Q: This site sets a mixed chemical problem. The target, acyl carrier protein phosphodiesterase from Thermonema, offers arginines on one helix, glutamates nearby, an aromatic, oily patch, and a loop with exposed backbone. One nanobody has to suit all of them. These are the starting sequences, numbered straight along each chain.
Target: MNYLAHCVLSGEEEAVLFGNFIADSVRGKEALNYPPLILRGIRLHHAIDTYTDAHPLVRHSKSLLWATQKHYAAVIVDLVYDHFLAAQFEQWFGCSLWHYTQEVYRIVDAFASYMPPRVQRFYPYMKKQNWLYEYRRREGLQRALEGIGRRSRHANRLAVAMRDIEQHYETLQDDFSSFFPEIQRFSRQWLAYQSTQ
Starting nanobody: QVQLVESGGGLVQPGGSLRLSCAASGFTLSKYAMSWVRQAPGEGFEWVSSILIDGSVIDGDSAKGRFTTSRDDAKNTLYLQMSNLQPEDTGVYYCATGGGSRYLGGSLSWGQGTQVTVSS

In silico complex, binder last:
Amino acid sequence: MNYLAHCVLSGEEEAVLFGNFIADSVRGKEALNYPPLILRGIRLHHAIDTYTDAHPLVRHSKSLLWATQKHYAAVIVDLVYDHFLAAQFEQWFGCSLWHYTQEVYRIVDAFASYMPPRVQRFYPYMKKQNWLYEYRRREGLQRALEGIGRRSRHANRLAVAMRDIEQHYETLQDDFSSFFPEIQRFSRQWLAYQSTQ
Amino acid sequence: QVQLVESGGGLVQPGGSLRLSCAASGFTLSKYAMSWVRQAPGEGFEWVSSILIDGSVIDGDSAKGRFTTSRDDAKNTLYLQMSNLQPEDTGVYYCATGGGSRYLGGSLSWGQGTQVTVSS
């Protein structure tokens, strides 16, 4: 799962959301240089990824794409799951996605002094173009896939990915709908355990 | 068309109990995450609790140990059972869409509120 999903899984602490947001840009032992609640968010990010990668429903979703995409099935499922979350956001959370994206940016801006250099480079573009909001549409998903294709020299394979997603759209959506409550529960339980340590 | 109507508020003594109801019409309440929110006189809104689509409940600090949120899908109604009420629990209680405090600013619908007054 990607940025939007990690944000909604971060519980009520703003510092935990920030830590989860920056985690992919924090290398190894650098995490220990952050305040405790930001570090907790970094660790939550990795716990979510570990749980997700091992989950049978996520593996089933990847298997639907494996014949054409091989190893890229993982990154495609991550984007597709964020697409389903964004497209169904009002149903899951009872809130406009646009307003939620602005709340995320307010939180991230409040922690700007802790922002790693890699996040400092991409975050202004994410905010200006509202990447979290654009996930809601199939066109936004296609743009994200095309961006990955340009970086990876596999543009032709990733150009086919939308066709594969469309072919399996309902099955992928069913997998997500069954999986997401489980990762929500896992994340809440993980955070509750950490607050007692 | 879409409507949330709170009821069950009133005057109680400290230590008392109340059960608030939120009847939904025009939509299926169980298809959305829902919250109880309160506003004391002259204060901002305070998130009390949420119930998620799967029925899981998340309590804010004011609800833990004293308040129980539940949903009756057949009646399309949300409940807040309040116990051991204190004067600081006085306020207008609203139900709204939203699965936590971070979601309330973008809530899709709010009720009109029901007054709870805790006074000797």

A: Everything here is computed, not measured: both the structures and the verdicts on binding come from a model's score of the interface. Whether any of these designs really binds is unknown. In the starting model, the binder's CDR2 faces the target's arginines, where D54 forms a salt bridge with R185 and S56 hydrogen-bonds to R188. Its CDR3 covers the oily patch, with Y103 against the target's F89, F93, C95 and Y100, and L108 against E90, G94 and C95.

Q: Trial 1 makes two replacements, L52→F in CDR2 and G105→K in CDR3. What happens?

A: Together they are predicted to stabilize the complex, so both are carried forward. L52 hardly meets the target's R188, whereas F52 lies against it. G105 has no side chain to offer, while K105 forms a salt bridge with the target's E103, as opposite charges should. Some contacts made by the binder's Y32, A33 and I58 fade, and the trial cannot divide the credit between the two replacements.

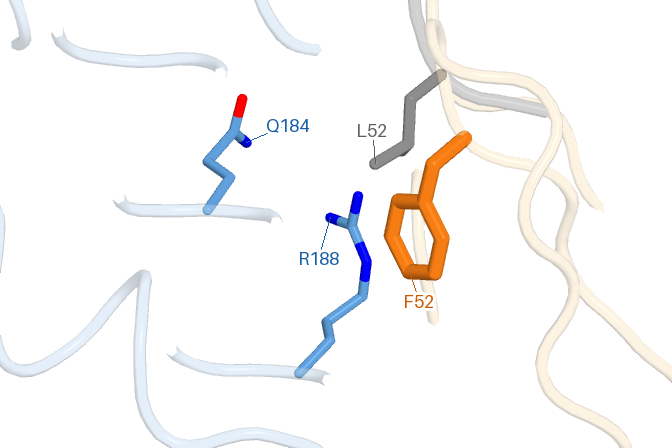
L52→F in close-up, with the old side chain gray, the new one orange, and the target's Q184 and R188 blue. Each close-up shows one of several predicted models, with close polar atoms joined by dashes; the text goes by what most predictions agree on, which may be fewer bonds.

Q: Trial 2 replaces a CDR3 glycine alone, G99→I. Does the bulk help?

A: No, it is predicted to destabilize the complex by a wide margin, and the working design stays as it was. G99 only grazes the target's E12, while I99 packs against F93. That looks like a gain, so the contacts do not explain the loss.

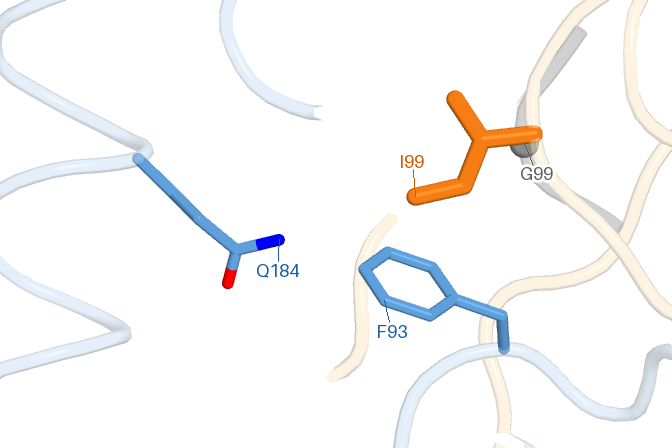
G99→I in close-up, with the target's F93 and Q184.

Q: Trial 3 combines F52→K in CDR2 with Y103→F and L108→D in CDR3. What is the result?

A: The trio is predicted to destabilize the complex badly, and it is dropped. The model settles on no reliable placement, so only the old contacts can be read: F52 on R188, Y103 in the aromatic patch, and L108 on E90, G94 and C95. A likely factor is charge, since K52 would sit near an arginine and D108 near a glutamate. Y103→F cannot be judged separately.

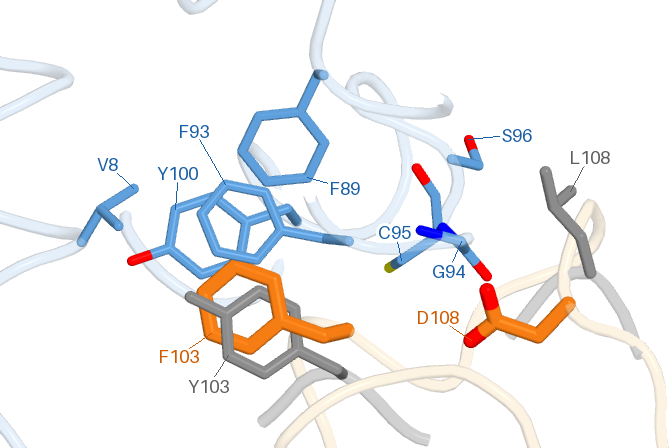
Y103→F and L108→D, laid onto the earlier design's pose, with the target's V8, F89, F93, G94, C95, S96 and Y100.

Q: Trial 4 is a single CDR2 replacement, S56→D. How does it fare?

A: It is predicted to stabilize the complex, and D56 joins the working design. S56 makes a hydrogen bond to the target's R188, and D56 makes a salt bridge with the same residue. The probable reason is that a negative charge suits an arginine better than a neutral hydroxyl does.

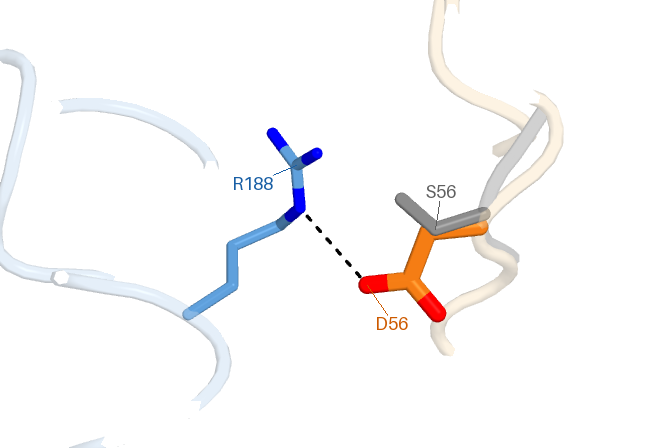
S56→D in close-up, with the target's R188.

Q: Trial 5 repeats G99→I, now with D56 present. Is the answer different?

A: Only in degree. The replacement is again predicted to destabilize the complex, plainly this time but not drastically, and G99 stays. I99 packs on F93 as before, D56 adds a salt bridge with R185, and R102 adds a hydrogen bond to the backbone of E12. With contacts gained and the prediction still worse, the cause remains unclear.

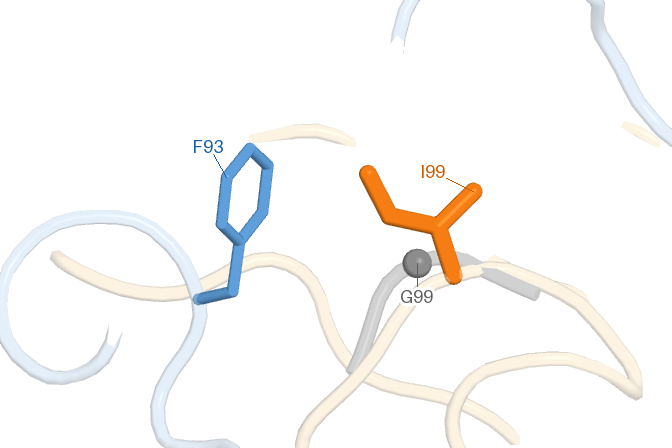
G99→I in close-up, now beside D56 in the working design, with the target's F93.

Q: Trial 6 replaces D54→V in CDR2, and G99→R and Y103→L in CDR3. What follows?

A: A large predicted destabilization, so none is kept. In the working design D54 bridges to both R185 and R188, and Y103 packs on F89, F93, C95 and Y100. The new interface cannot be modelled with confidence. Valine has no charge to answer the arginines, which may be part of the cost, but the three effects cannot be separated.

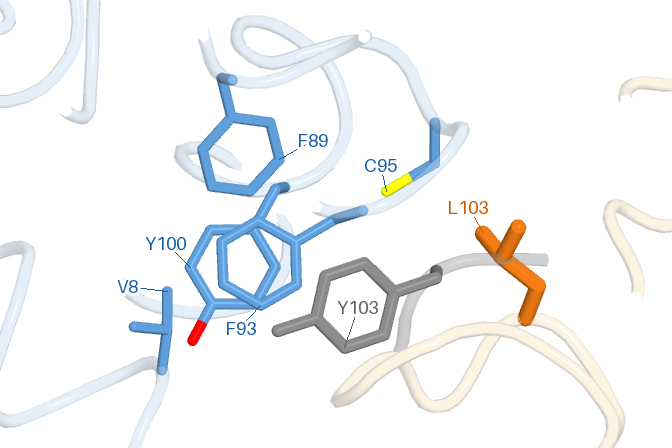
Y103→L in close-up, with the target's V8, F89, F93, C95 and Y100.

Q: Trial 7 changes one CDR3 residue, S101→E. Better or worse?

A: Far worse: this replacement alone is predicted to destabilize the complex strongly, and S101 is retained. S101 holds the target's E12 through both its side chain and its backbone. E101 keeps only the backbone hydrogen bond, although the binder's I58 now touches E12. Repulsion between two acids is the likely problem.

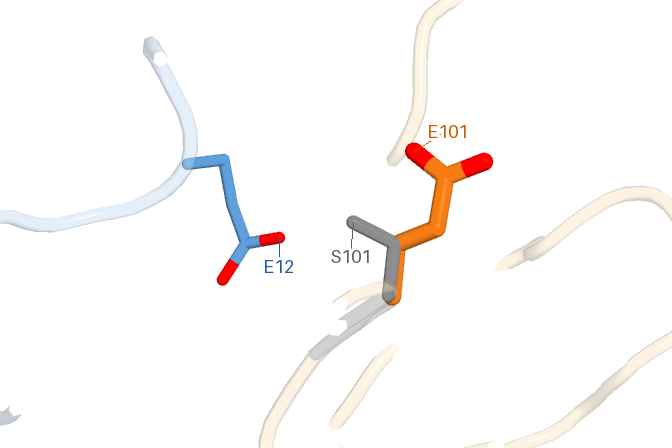
S101→E in close-up, with the target's E12.

Q: Trial 8 takes Y32→D and A33→V in CDR1 with D54→G in CDR2. What is predicted?

A: The set is expected to destabilize the complex severely, and the working design does not change. Beforehand, Y32 rests on Q91 and G94, A33 makes only slight contact with F93, and D54 bridges to R185 and R188. The variant has no dependable pose. Glycine cannot supply the charge that D54 gives the arginines, a plausible share of the loss.

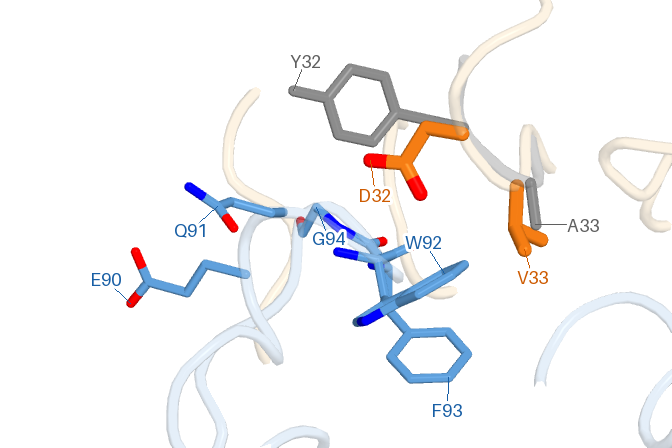
Y32→D and A33→V, laid onto the earlier design's pose, with the target's E90, Q91, W92, F93 and G94.

Q: Trial 9 joins D54→Y in CDR2 to G99→I and Y103→F in CDR3. Does this set do any better?

A: Yes, the three together are predicted to stabilize the complex, and all are carried forward. Y54 gives up the salt bridges but packs on W92, P181, Q184 and R185 and hydrogen-bonds to Q184 and R188. I99 packs on F93 and now pairs with it backbone to backbone, while F103 keeps the aromatic contacts and adds V8. Tyrosine's mix of aromatic ring and hydroxyl probably suits this spot, but no single replacement can claim the gain.

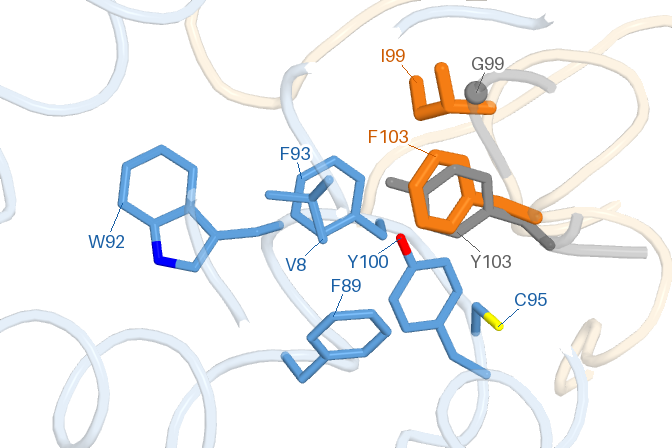
Y103→F and G99→I in close-up, with the target's V8, F89, W92, F93, C95 and Y100.

Q: Trial 10 pairs Y32→F in CDR1 with L108→E in CDR3. What does that do?

A: It is predicted to destabilize the complex greatly, and both are rejected. The whole pose shifts. Y32 had packed on E90 and Q91, but F32 only brushes G28; L108 had packed on E90, G94, C95 and S96, but E108 finds no lasting partner. An acid is a poor substitute for leucine beside E90, which may contribute.

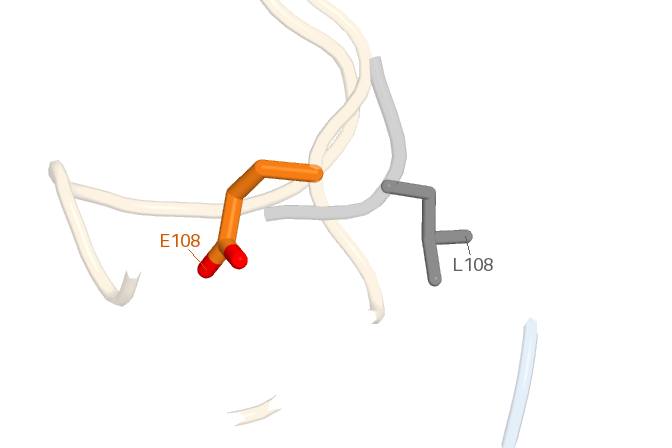
L108→E in close-up, with the old binder laid onto the new pose and no target residue near enough to draw.

Q: Trial 11 makes three CDR3 replacements, G98→L, F103→S and S107→N. What is their effect?

A: The complex is predicted to be heavily destabilized, and the working design stands. G98 had paired with G94 backbone to backbone, F103 had filled the patch of V8, F89, F93, C95 and Y100, and S107 had hardly touched G94. No trustworthy pose replaces them. Serine is probably too small and polar for that patch, though the trial does not isolate it.

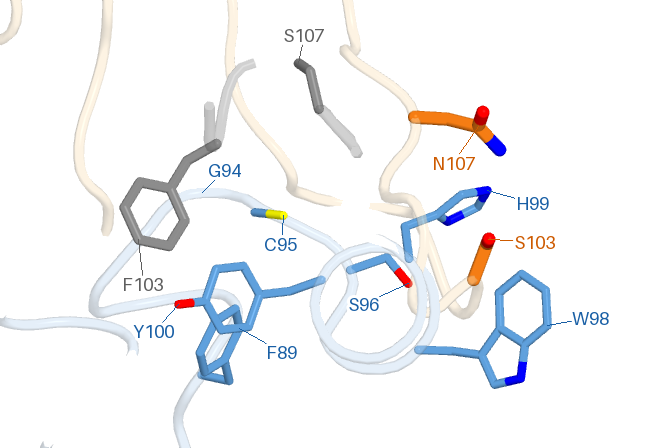
F103→S and S107→N, laid onto the earlier design's pose, with the target's F89, G94, C95, S96, W98, H99 and Y100.

Q: Trial 12 combines F52→L and Y54→F in CDR2 with G100→P in CDR3. Is it tolerated?

A: No; a strong destabilization is predicted and nothing is kept. F52 had packed on Q184 and R188, and Y54 had combined packing with hydrogen bonds to those same two residues. G100 had scarcely met E12. The new pose is too uncertain to read, but phenylalanine lacks the hydroxyl tyrosine has for hydrogen bonding, a possible part of the loss.

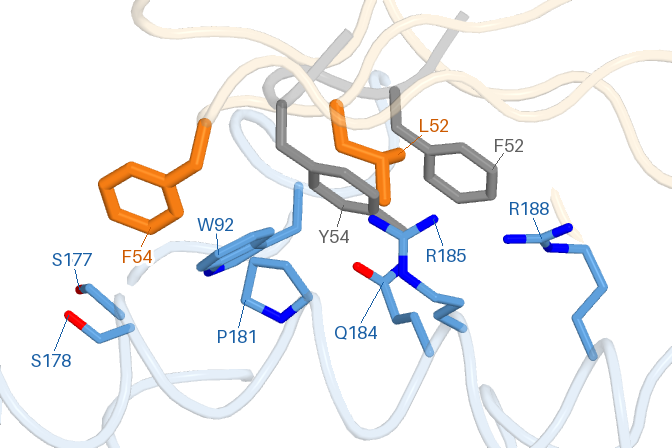
Y54→F and F52→L in close-up, with the target's W92, S177, S178, P181, Q184, R185 and R188.

Q: Trial 13 puts Y54→D and D56→T in CDR2 alongside F103→Y in CDR3. Do these hold up?

A: They do not: the trio is predicted to destabilize the complex by a large margin, so the working design is unchanged. D54 regains salt bridges with R185 and R188, but Y54's packing goes, and T56 merely packs on R188 where D56 had bridged to both arginines. Y103 loses V8. Threonine's missing charge is one likely cost. Contacts shift elsewhere too, with some gained by W47, G98 and L108 and others lost by Y32 and A33.

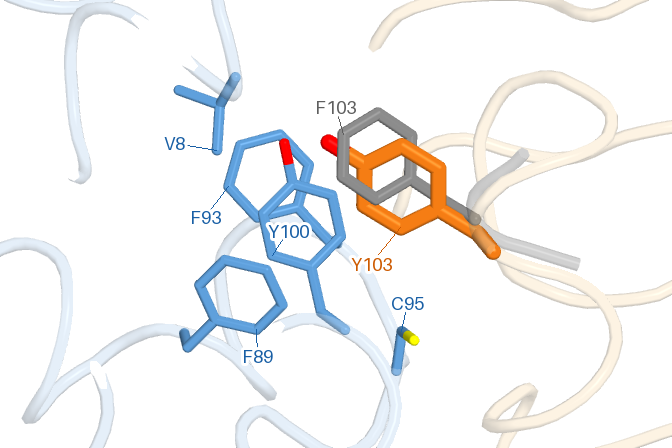
F103→Y in close-up, with the target's V8, F89, F93, C95 and Y100.

Q: Trial 14 brings Y32→H in CDR1, D56→Q in CDR2 and S107→T in CDR3. What is the verdict?

A: Another severe predicted destabilization, and the set is discarded. Y32 had packed on E90 and Q91, and D56 had bridged to R185 and R188; S107 contributed little. The variant's pose is unreliable. Glutamine is polar but uncharged, so it cannot restore those salt bridges, which probably matters.

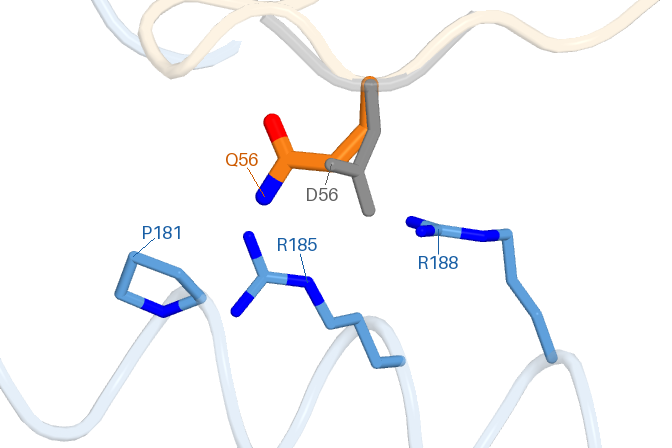
D56→Q, laid onto the earlier design's pose, with the target's P181, R185 and R188.

Q: Trial 15 replaces G98→V and F103→M, both in CDR3. How does the pair do?

A: Poorly: it is predicted to destabilize the complex strongly, and neither replacement is adopted. G98's backbone pairing with G94 and F103's packing on V8, F89, F93, C95 and Y100 are no longer modelled with confidence. Methionine is oily but not aromatic, perhaps a weaker match for this patch, though G98→V may be equally to blame.

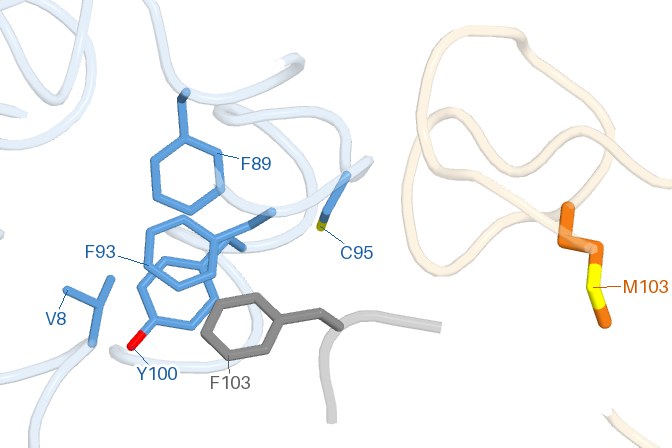
F103→M, laid onto the earlier design's pose, with the target's V8, F89, F93, C95 and Y100.

Q: Which design is best overall?

A: The one left standing after trial 9, which carries F52, Y54, D56, I99, F103 and K105. It is predicted to be far more stable in complex than the start.
Best design: QVQLVESGGGLVQPGGSLRLSCAASGFTLSKYAMSWVRQAPGEGFEWVSSIFIYGDVIDGDSAKGRFTTSRDDAKNTLYLQMSNLQPEDTGVYYCATGIGSRFLKGSLSWGQGTQVTVSS

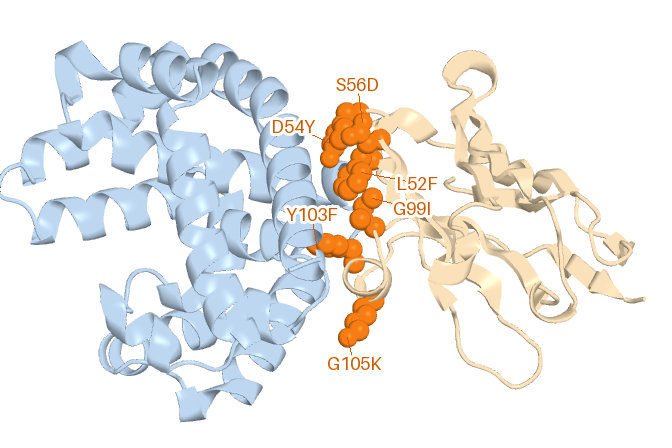
The whole final complex, with the target pale blue, the binder pale orange, and the side chains that differ from the start as orange spheres.

Q: What, then, does this target want from a binder?

A: The predictions favor matching each region in kind. Facing R185 and R188, they favor an acid at 56, the clearest lesson because S56→D was tried alone. Beside it, Y54 offers both packing and hydrogen bonds, and F52 adds aromatic surface. Over the oily patch, they favor an aromatic residue at 103 and leucine at 108; both acids tried at 108 came in failing sets. K105 suits E103, although the target's R106 lies close with the same charge.

Near E12, keep S101 and avoid glutamate, which failed alone. Y32 and G98 look worth keeping, but their replacements were always tested in company, so that advice is tentative. I99 depends on its surroundings: it was unfavorable alone twice, and appears in the best design only alongside Y54 and F103. Above all, the predictions warn against placing acids by the glutamates or giving up the charge that meets the arginines at 56.